# Substitutions in a minibinder against a Bacillales DUF600 family protein

The starting design was a 64-residue minibinder for which modelling found no reliable placement on its target, a DUF600 family protein from Bacillales. All structures and binding effects described here are model predictions, and experiments might show otherwise.

Target sequence: MSFENELNELYKQIAQQVNDLIPIEWSDFYFNGEVKDKEGGVFFFFTPIGSNEPVYSHDIPDIYSIDESVYDEEIHKLFELTVKLQQVFIDNDQEPWFSVTLLLNALGKLNVHFDYSNWHDSEFGPAARIEYFEYKYVSQNKEQLDLDLIERMKKFEEK

Starting binder: MKLRLPFFMDGKNASISYIKVIDGDEEYYDVTIDINGKKVEARLTEEELEEVKKLMKAILRAEN

Here is the predicted structure of the unmutated complex.
């Protein structure tokens, strides 16, 4: 299987796992996975059908009354897929990224981005990185975000 | 309102899952350690989690 075919298969598996985690009909999702030396995490946002308010992945158990331990096991599977995706790059002599972003819109179009910035060793922790992800891909109302933090993160990313 | 940030450290025979919880002014970690399918759960401070992560890194190194 070619490098590109291996990637496309894993993108489909990640998208399927995100879909399996969402308990209602949705139009868009915004996935992010971070991996450094098999340590990291995943999160996503999704837009319910008929809504313009994105839902954060780890609010799903509270909003929809789902057992947190069961949900967290399924999130772990999503992280394992993300680690496999990074391993395909490593196995094909490609530079490993820090994070991958999958954006699936209402028309079924998938966009994939990779981030090679050294966020792991930066001053910007996981909560800041989620807010920056919201700024870049998710939020329609950017006035509610911490704009000073975001400007500092933009400068970090430009290095 | 409560923000949950799940993380994983995965090895061959052992893993740790830790969830940073930010709830207003409170921050803590809900941690699960899994060794060959046997799970231990605890709520830890950041300092306590860092000590657990050091131990886990030693375990993961021994697996290599």
């Amino acid at each position: 299987m070619s490098f590109e075919n291996e990637l496309n298969e894993l993108y489909k598996q990640i998208a399927q796992q995100v879909n399996d985690l969402i308990p209602i009909e949705w139009s868009d999702f915004y996935f992010n996975g971070e991996v450094k030396d098999k340590e990291g995490g995943v999160f996503f946002f999704f837009t319910p059908i008929g809504s313009n308010e994105p839902v954060y992945s780890h609010d799903i158990p509270d909003i929809y009354s789902i057992d947190e331990s069961v949900y967290d096991e399924e999130i772990h599977k999503l992280f394992e897929l993300t680690v496999k995706l990074q391993q395909v790059f490593i196995d094909n002599d490609q530079e490993p990224w820090f994070s991958v972003t999958l954006l699936l819109n209402a028309l079924g179009k998938l966009n994939v981005h990779f981030d090679y910035s050294n966020w792991h060793d930066s001053e910007f922790g996981p909560a800041a990185r989620i807010e920056y992800f919201e700024y870049k891909y998710v939020s329609q109302n950017k006035e509610q975000l911490d704009l000073d933090l975001i400007e500092r993160m933009k400068k970090f990313e430009e290095k | 309102m409560k923000l949950r940030l799940p993380f994983f450290m995965d090895g061959k025979n052992a893993s740790i899952s830790y969830i940073k919880v930010i709830d207003g002014d409170e921050e803590y970690y809900d941690v699960t350690i899994d060794i060959n399918g046997k799970k231990v759960e605890a709520r830890l401070t950041e300092e306590e989690l860092e000590e657990v992560k050091k131990l886990m890194k030693a375990i993961l190194r021994a697996e290599n």

Each mutant was compared with the parent sequence, meaning the best design up to that point.

## 1. R4->T

Introduced into the starting design, R4->T produced a predicted loss in binding. It removed a positive charge from the binder's first strand, but neither version docked convincingly, so no contact could explain the loss.

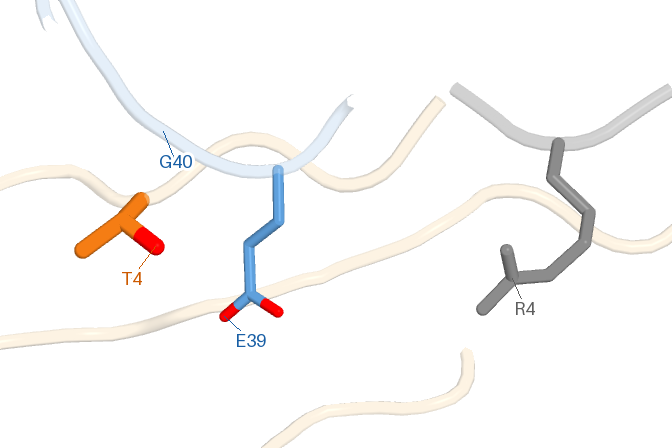
R4->T near target E39 and G40, with the old binder overlaid on the new pose; the old side chain is gray, the new one orange and target residues blue. Only one of the repeated predictions is pictured each time, with dashes for its possible hydrogen bonds; the description keeps to bonds found in a majority of the models.

## 2. S15->T

Carrying S15->T, the binder was expected to attach less firmly. The substitution added a methyl group in the second strand. Placement remained uncertain and the loss unexplained, and the starting design stayed the parent.

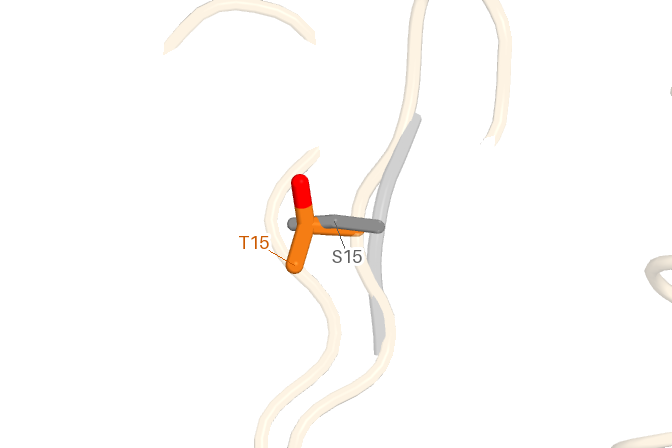
S15->T, with the old binder overlaid on the new pose and no target residue close enough to draw.

## 3. P6->L

In the P6->L mutant, the binder's modelled hold was far stronger. A defined pose emerged, with the leucine resting against the target's helical residues H58, D72 and I75. Proline lacks a backbone NH and fits poorly within strands, so leucine probably helped both the strand and its packing. This mutant became the parent.

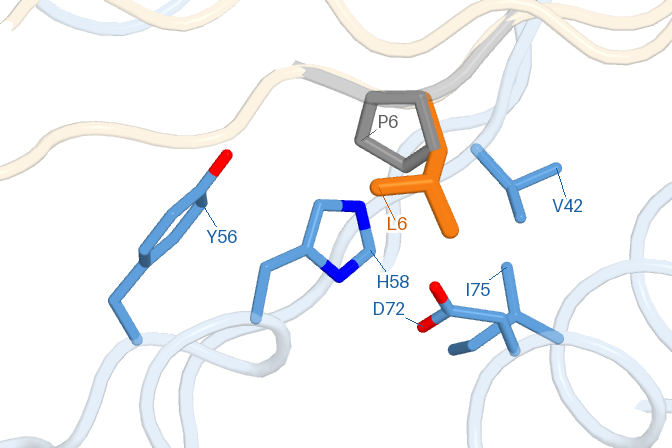
P6->L among target V42, Y56, H58, D72 and I75.

## 4. L6->I

The L6->I mutant was predicted to be a much stronger binder than its parent. Isoleucine kept target H58 and I75 but no longer touched D72, and binder R4 lost a hydrogen bond to the H58 backbone. These losses did not explain the gain, although isoleucine's β-branched side chain favors strands and may have fitted better. I6 was carried forward.

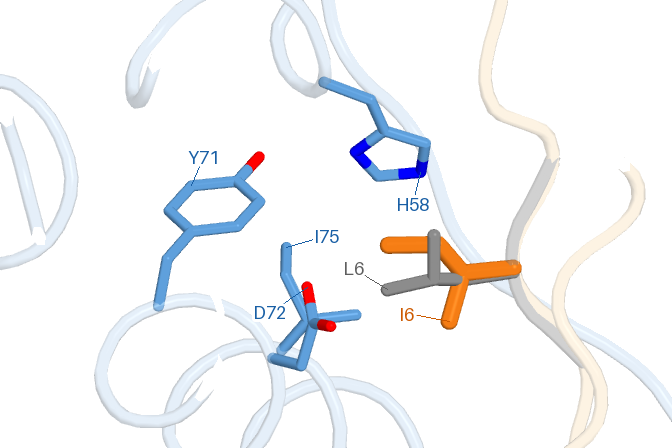
L6->I beside target H58, Y71, D72 and I75.

## 5. Y18->I

Y18->I pushed computed binding sharply downward. The tyrosine, in the binder's second strand, had hydrogen-bonded to target E39, whereas isoleucine has no hydroxyl and made no lasting contact. Binder K53 also lost its salt bridge to E39, suggesting that this carboxylate was an important polar anchor. The parent kept Y18.

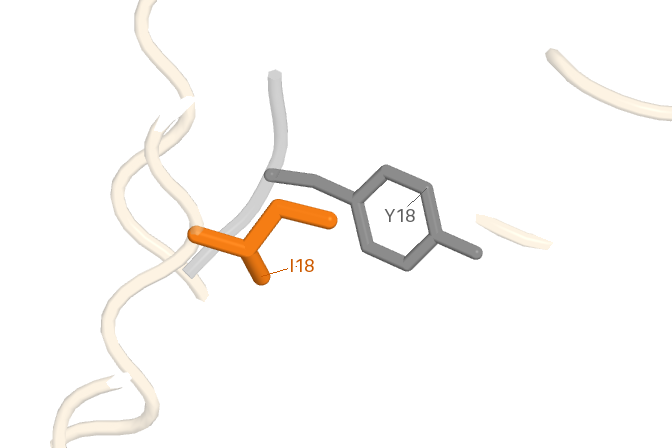
Y18->I, with the old binder overlaid on the new pose and no target residue within drawing range.

## 6. L3->R/I16->L/K53->R

The L3->R/I16->L/K53->R mutant appeared in the model to bind more strongly than its parent. In the first strand, R3 retained the packing on target Y56 and added a salt bridge to D59. Binder position 16 made no persistent contact before or after, while R53, in the helix, preserved the bridge to target E39. Binder K39 lost a bridge to target E73. No single substitution could be credited, and all three entered the parent sequence.

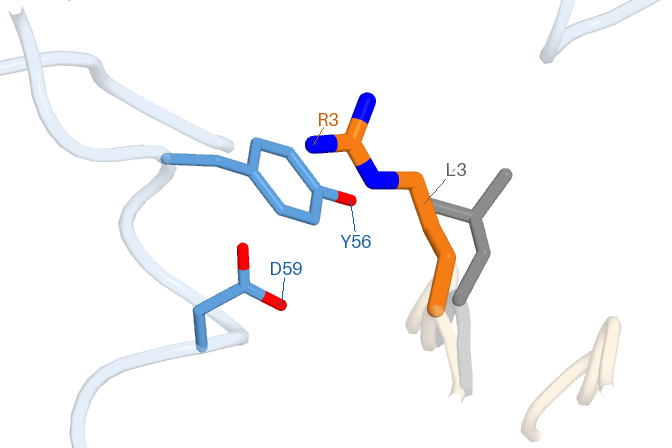
L3->R beside target Y56 and D59.

## 7. I6->P

Introduced into this parent, I6->P produced a large predicted loss in binding. Proline still touched target H58 but not I75, and binder K2 lost its salt bridge to target E68. Together with the earlier leucine result, this implied that position 6 needed a strand-compatible side chain able to reach I75.

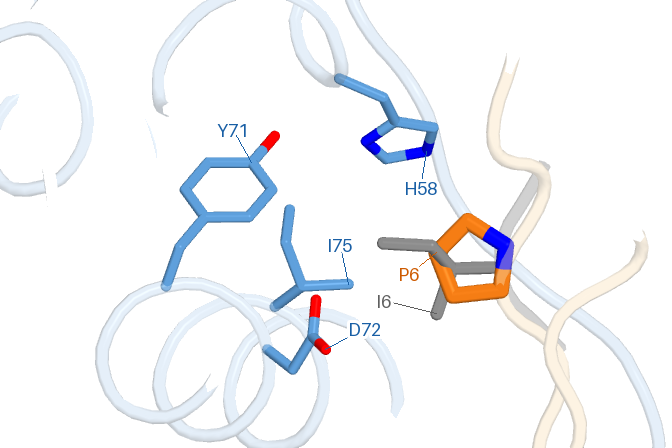
I6->P beside target H58, Y71, D72 and I75.

## 8. N13->M

Carrying N13->M, the binder was expected to attach far less firmly. This loop position had made no consistent contact, but methionine lay against target D72 and the pose shifted. Binder R3 gained packing on target F45 and I130 and a salt bridge to E134, while L5 left A127 and I130, and K2 lost its bridge to E68. The new contacts apparently did not repay those displaced, and N13 was retained.

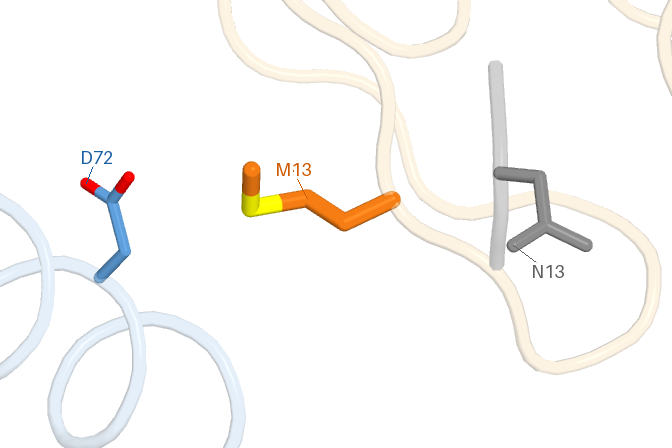
N13->M near target D72, with the old binder overlaid on the new pose.

## 9. R3->L

In the R3->L mutant, the modelled hold was essentially unchanged. Leucine still lay against target Y56, but the salt bridge to D59 disappeared. That bridge therefore seemed dispensable, and the triple mutant's gain more likely involved I16->L, K53->R or both. The parent kept R3.

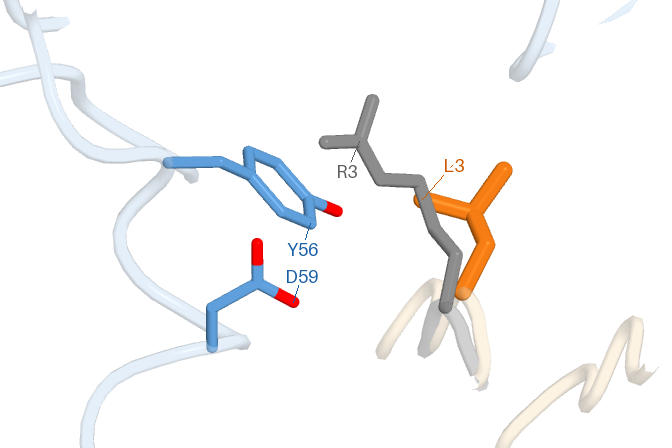
R3->L beside target Y56 and D59.

## 10. L5->I

The L5->I mutant was scarcely different from its parent in predicted binding. Both isomers, in the binder's first strand, covered target P126, A127 and I130. This nonpolar patch seemed indifferent to where the side chain branched, and L5 stayed.

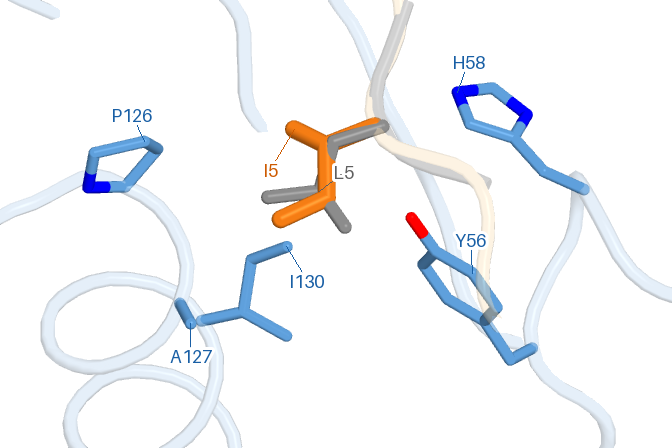
L5->I among target Y56, H58, P126, A127 and I130.

## 11. R53->N

R53->N drove computed binding steeply downward. Short, neutral asparagine could not maintain the salt bridge from the binder's helix to target E39. Binder K2 and R4 also lost their bridges to E68, and I6 left I75, although R3 gained a bridge to E134 and R4 a hydrogen bond to the H58 backbone. A long, positive side chain at 53 probably steadied the whole interface, and arginine was retained.

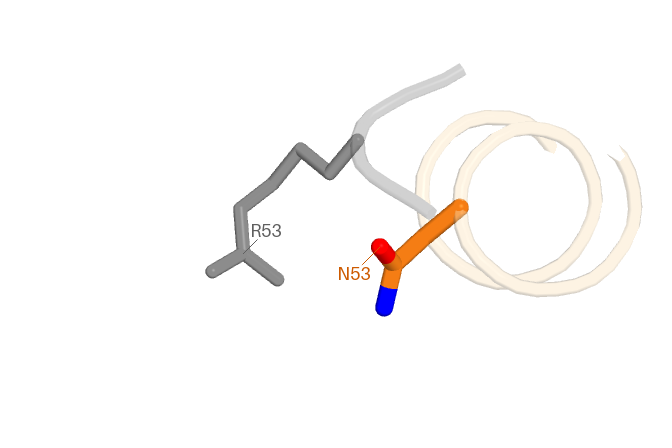
R53->N, with the old binder overlaid on the new pose and no target residue near enough to show.

## 12. L5->I/F7->Y/E47->G

The L5->I/F7->Y/E47->G mutant seemed, as modelled, to bind much less strongly than its parent. Binder I5 lost target P126, while Y7 kept phenylalanine's contacts with G40 and P126. Helix position 47 had no stable contact in either form. Binder D10 stopped packing on target H76, and both Y18 and R53 released E39. Since L5->I alone was neutral, the added hydroxyl or the helix-weakening glycine may have been responsible, but their effects were not separated.

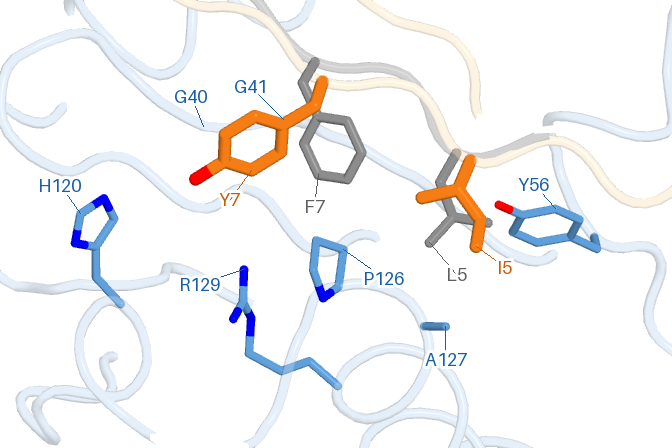
L5->I/F7->Y among target G40, G41, Y56, H120, P126, A127 and R129.

## 13. F8->M

Introduced into the parent sequence, F8->M produced a large loss in predicted binding. Methionine preserved the first strand's backbone hydrogen bond with target G40 and the packing on H76 and F79, but lost I75. The broad, rigid ring presumably covered this helical surface better than a flexible chain.

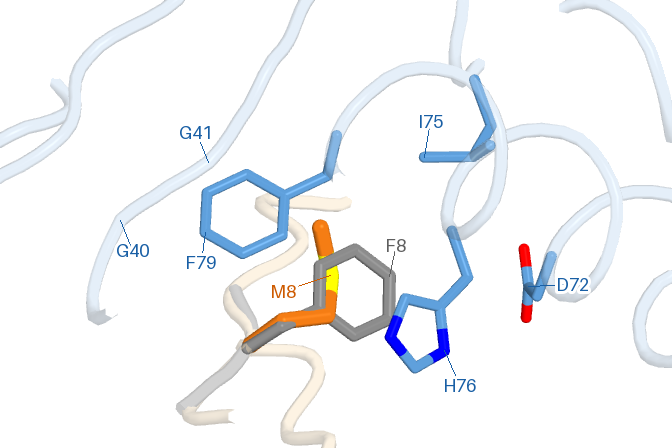
F8->M among target G40, G41, D72, I75, H76 and F79.

## 14. L5->I/M9->L/S15->I

Carrying L5->I/M9->L/S15->I, the binder was expected to attach much less firmly. Binder I5 kept only target P126, L9 merely grazed E39 where methionine had packed, and position 15 still lacked a lasting contact. Binder F7 traded P126 for E39, I6 lost I75 and K2 lost E68, while R3 gained F45 and E134. The strand appeared to have settled differently, but L5->I alone had been tolerated and the other two substitutions were not isolated.

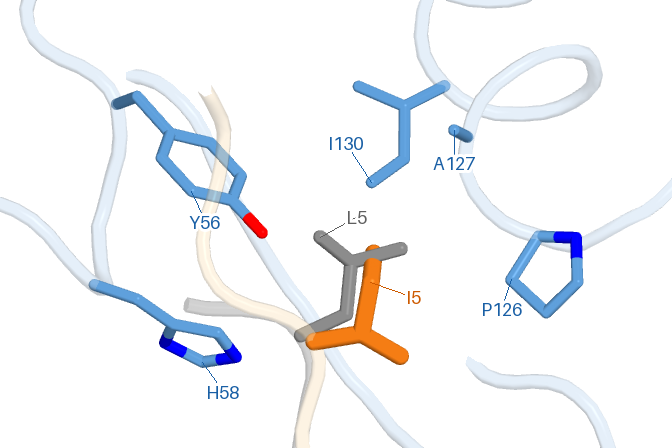
L5->I of the triple mutant among target Y56, H58, P126, A127 and I130.

## 15. A58->E

In the A58->E mutant, the modelled hold was about the same. Neither residue at this position in the binder's helix engaged the target consistently, which probably explained why the charge was tolerated. The parent was unchanged.

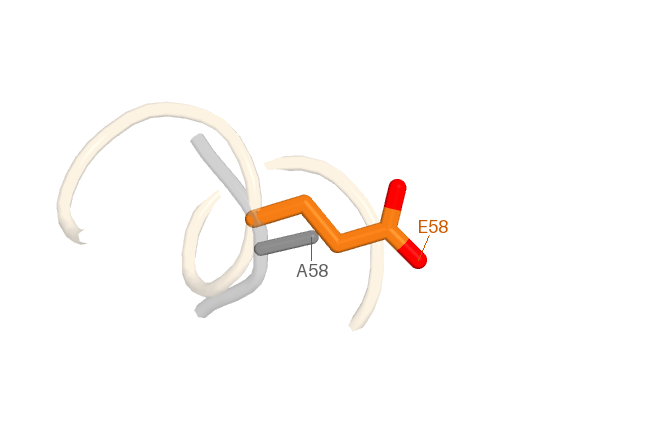
A58->E, with no target residue close enough to draw.

## 16. F8->Q

The F8->Q mutant was a weaker predicted binder than its parent. Like methionine, glutamine kept the backbone bond to target G40 and touched H76 and F79, but missed I75. Its penalty was smaller despite its polarity, which the contacts did not explain. The shared loss pointed to the ring's shape rather than hydrophobicity alone, and F8 remained.

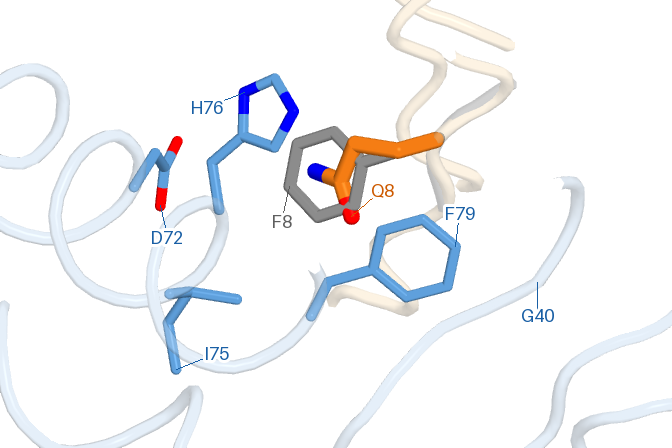
F8->Q among target G40, D72, I75, H76 and F79.

## 17. L5->F

L5->F left computed binding roughly where it was. Phenylalanine lay on target P126, A127 and I130 just as leucine had, suggesting that the patch accepted extra bulk without rewarding it. L5 was retained.

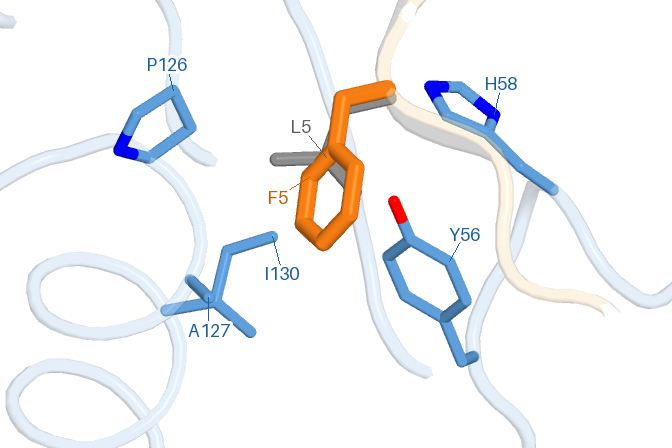
L5->F among target Y56, H58, P126, A127 and I130.

## What the predictions favor at this target

The best design was mutant 6, which differed from the start by L3->R/P6->I/I16->L/K53->R. It had a confidently modelled interface and far better predicted binding.

Final binder: MKRRLIFFMDGKNASLSYIKVIDGDEEYYDVTIDINGKKVEARLTEEELEEVRKLMKAILRAEN

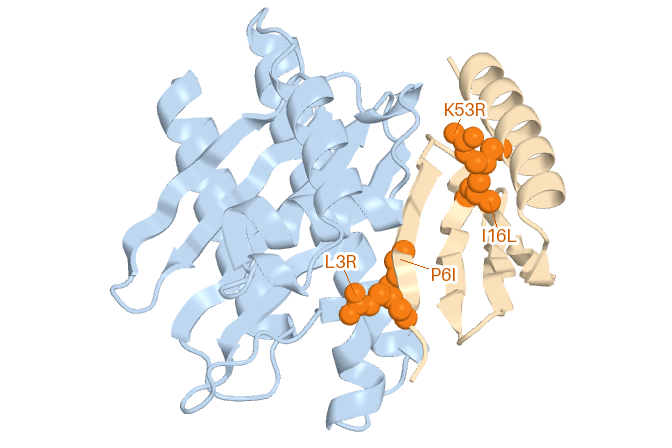
The final complex, with the target pale blue, the binder pale orange and side chains that differ from the start as orange spheres.

The predictions favored a binder strand paired with the target's backbone, through F8 to G40 and D10 to K38. Along it, they preferred isoleucine at 6 against target H58 and I75, and phenylalanine at 8 against I75, H76 and F79. Binder position 5 accepted leucine, isoleucine or phenylalanine on target P126, A127 and I130, and position 3 accepted arginine or leucine on Y56. Binder F7 and M9 also packed at the interface but were never varied alone.

Among polar contacts, the models favored meeting target E39 with a hydrogen-bond donor, tyrosine, at binder position 18 and a long, positive side chain at 53. Binder K2 and R4 bridged to target E68, and R4 also to D72, whereas the bridge to D59 appeared optional. The predictions argued against proline at 6, flexible replacements for the ring at 8, methionine at loop position 13, and any substitution that left target E39 without its partners.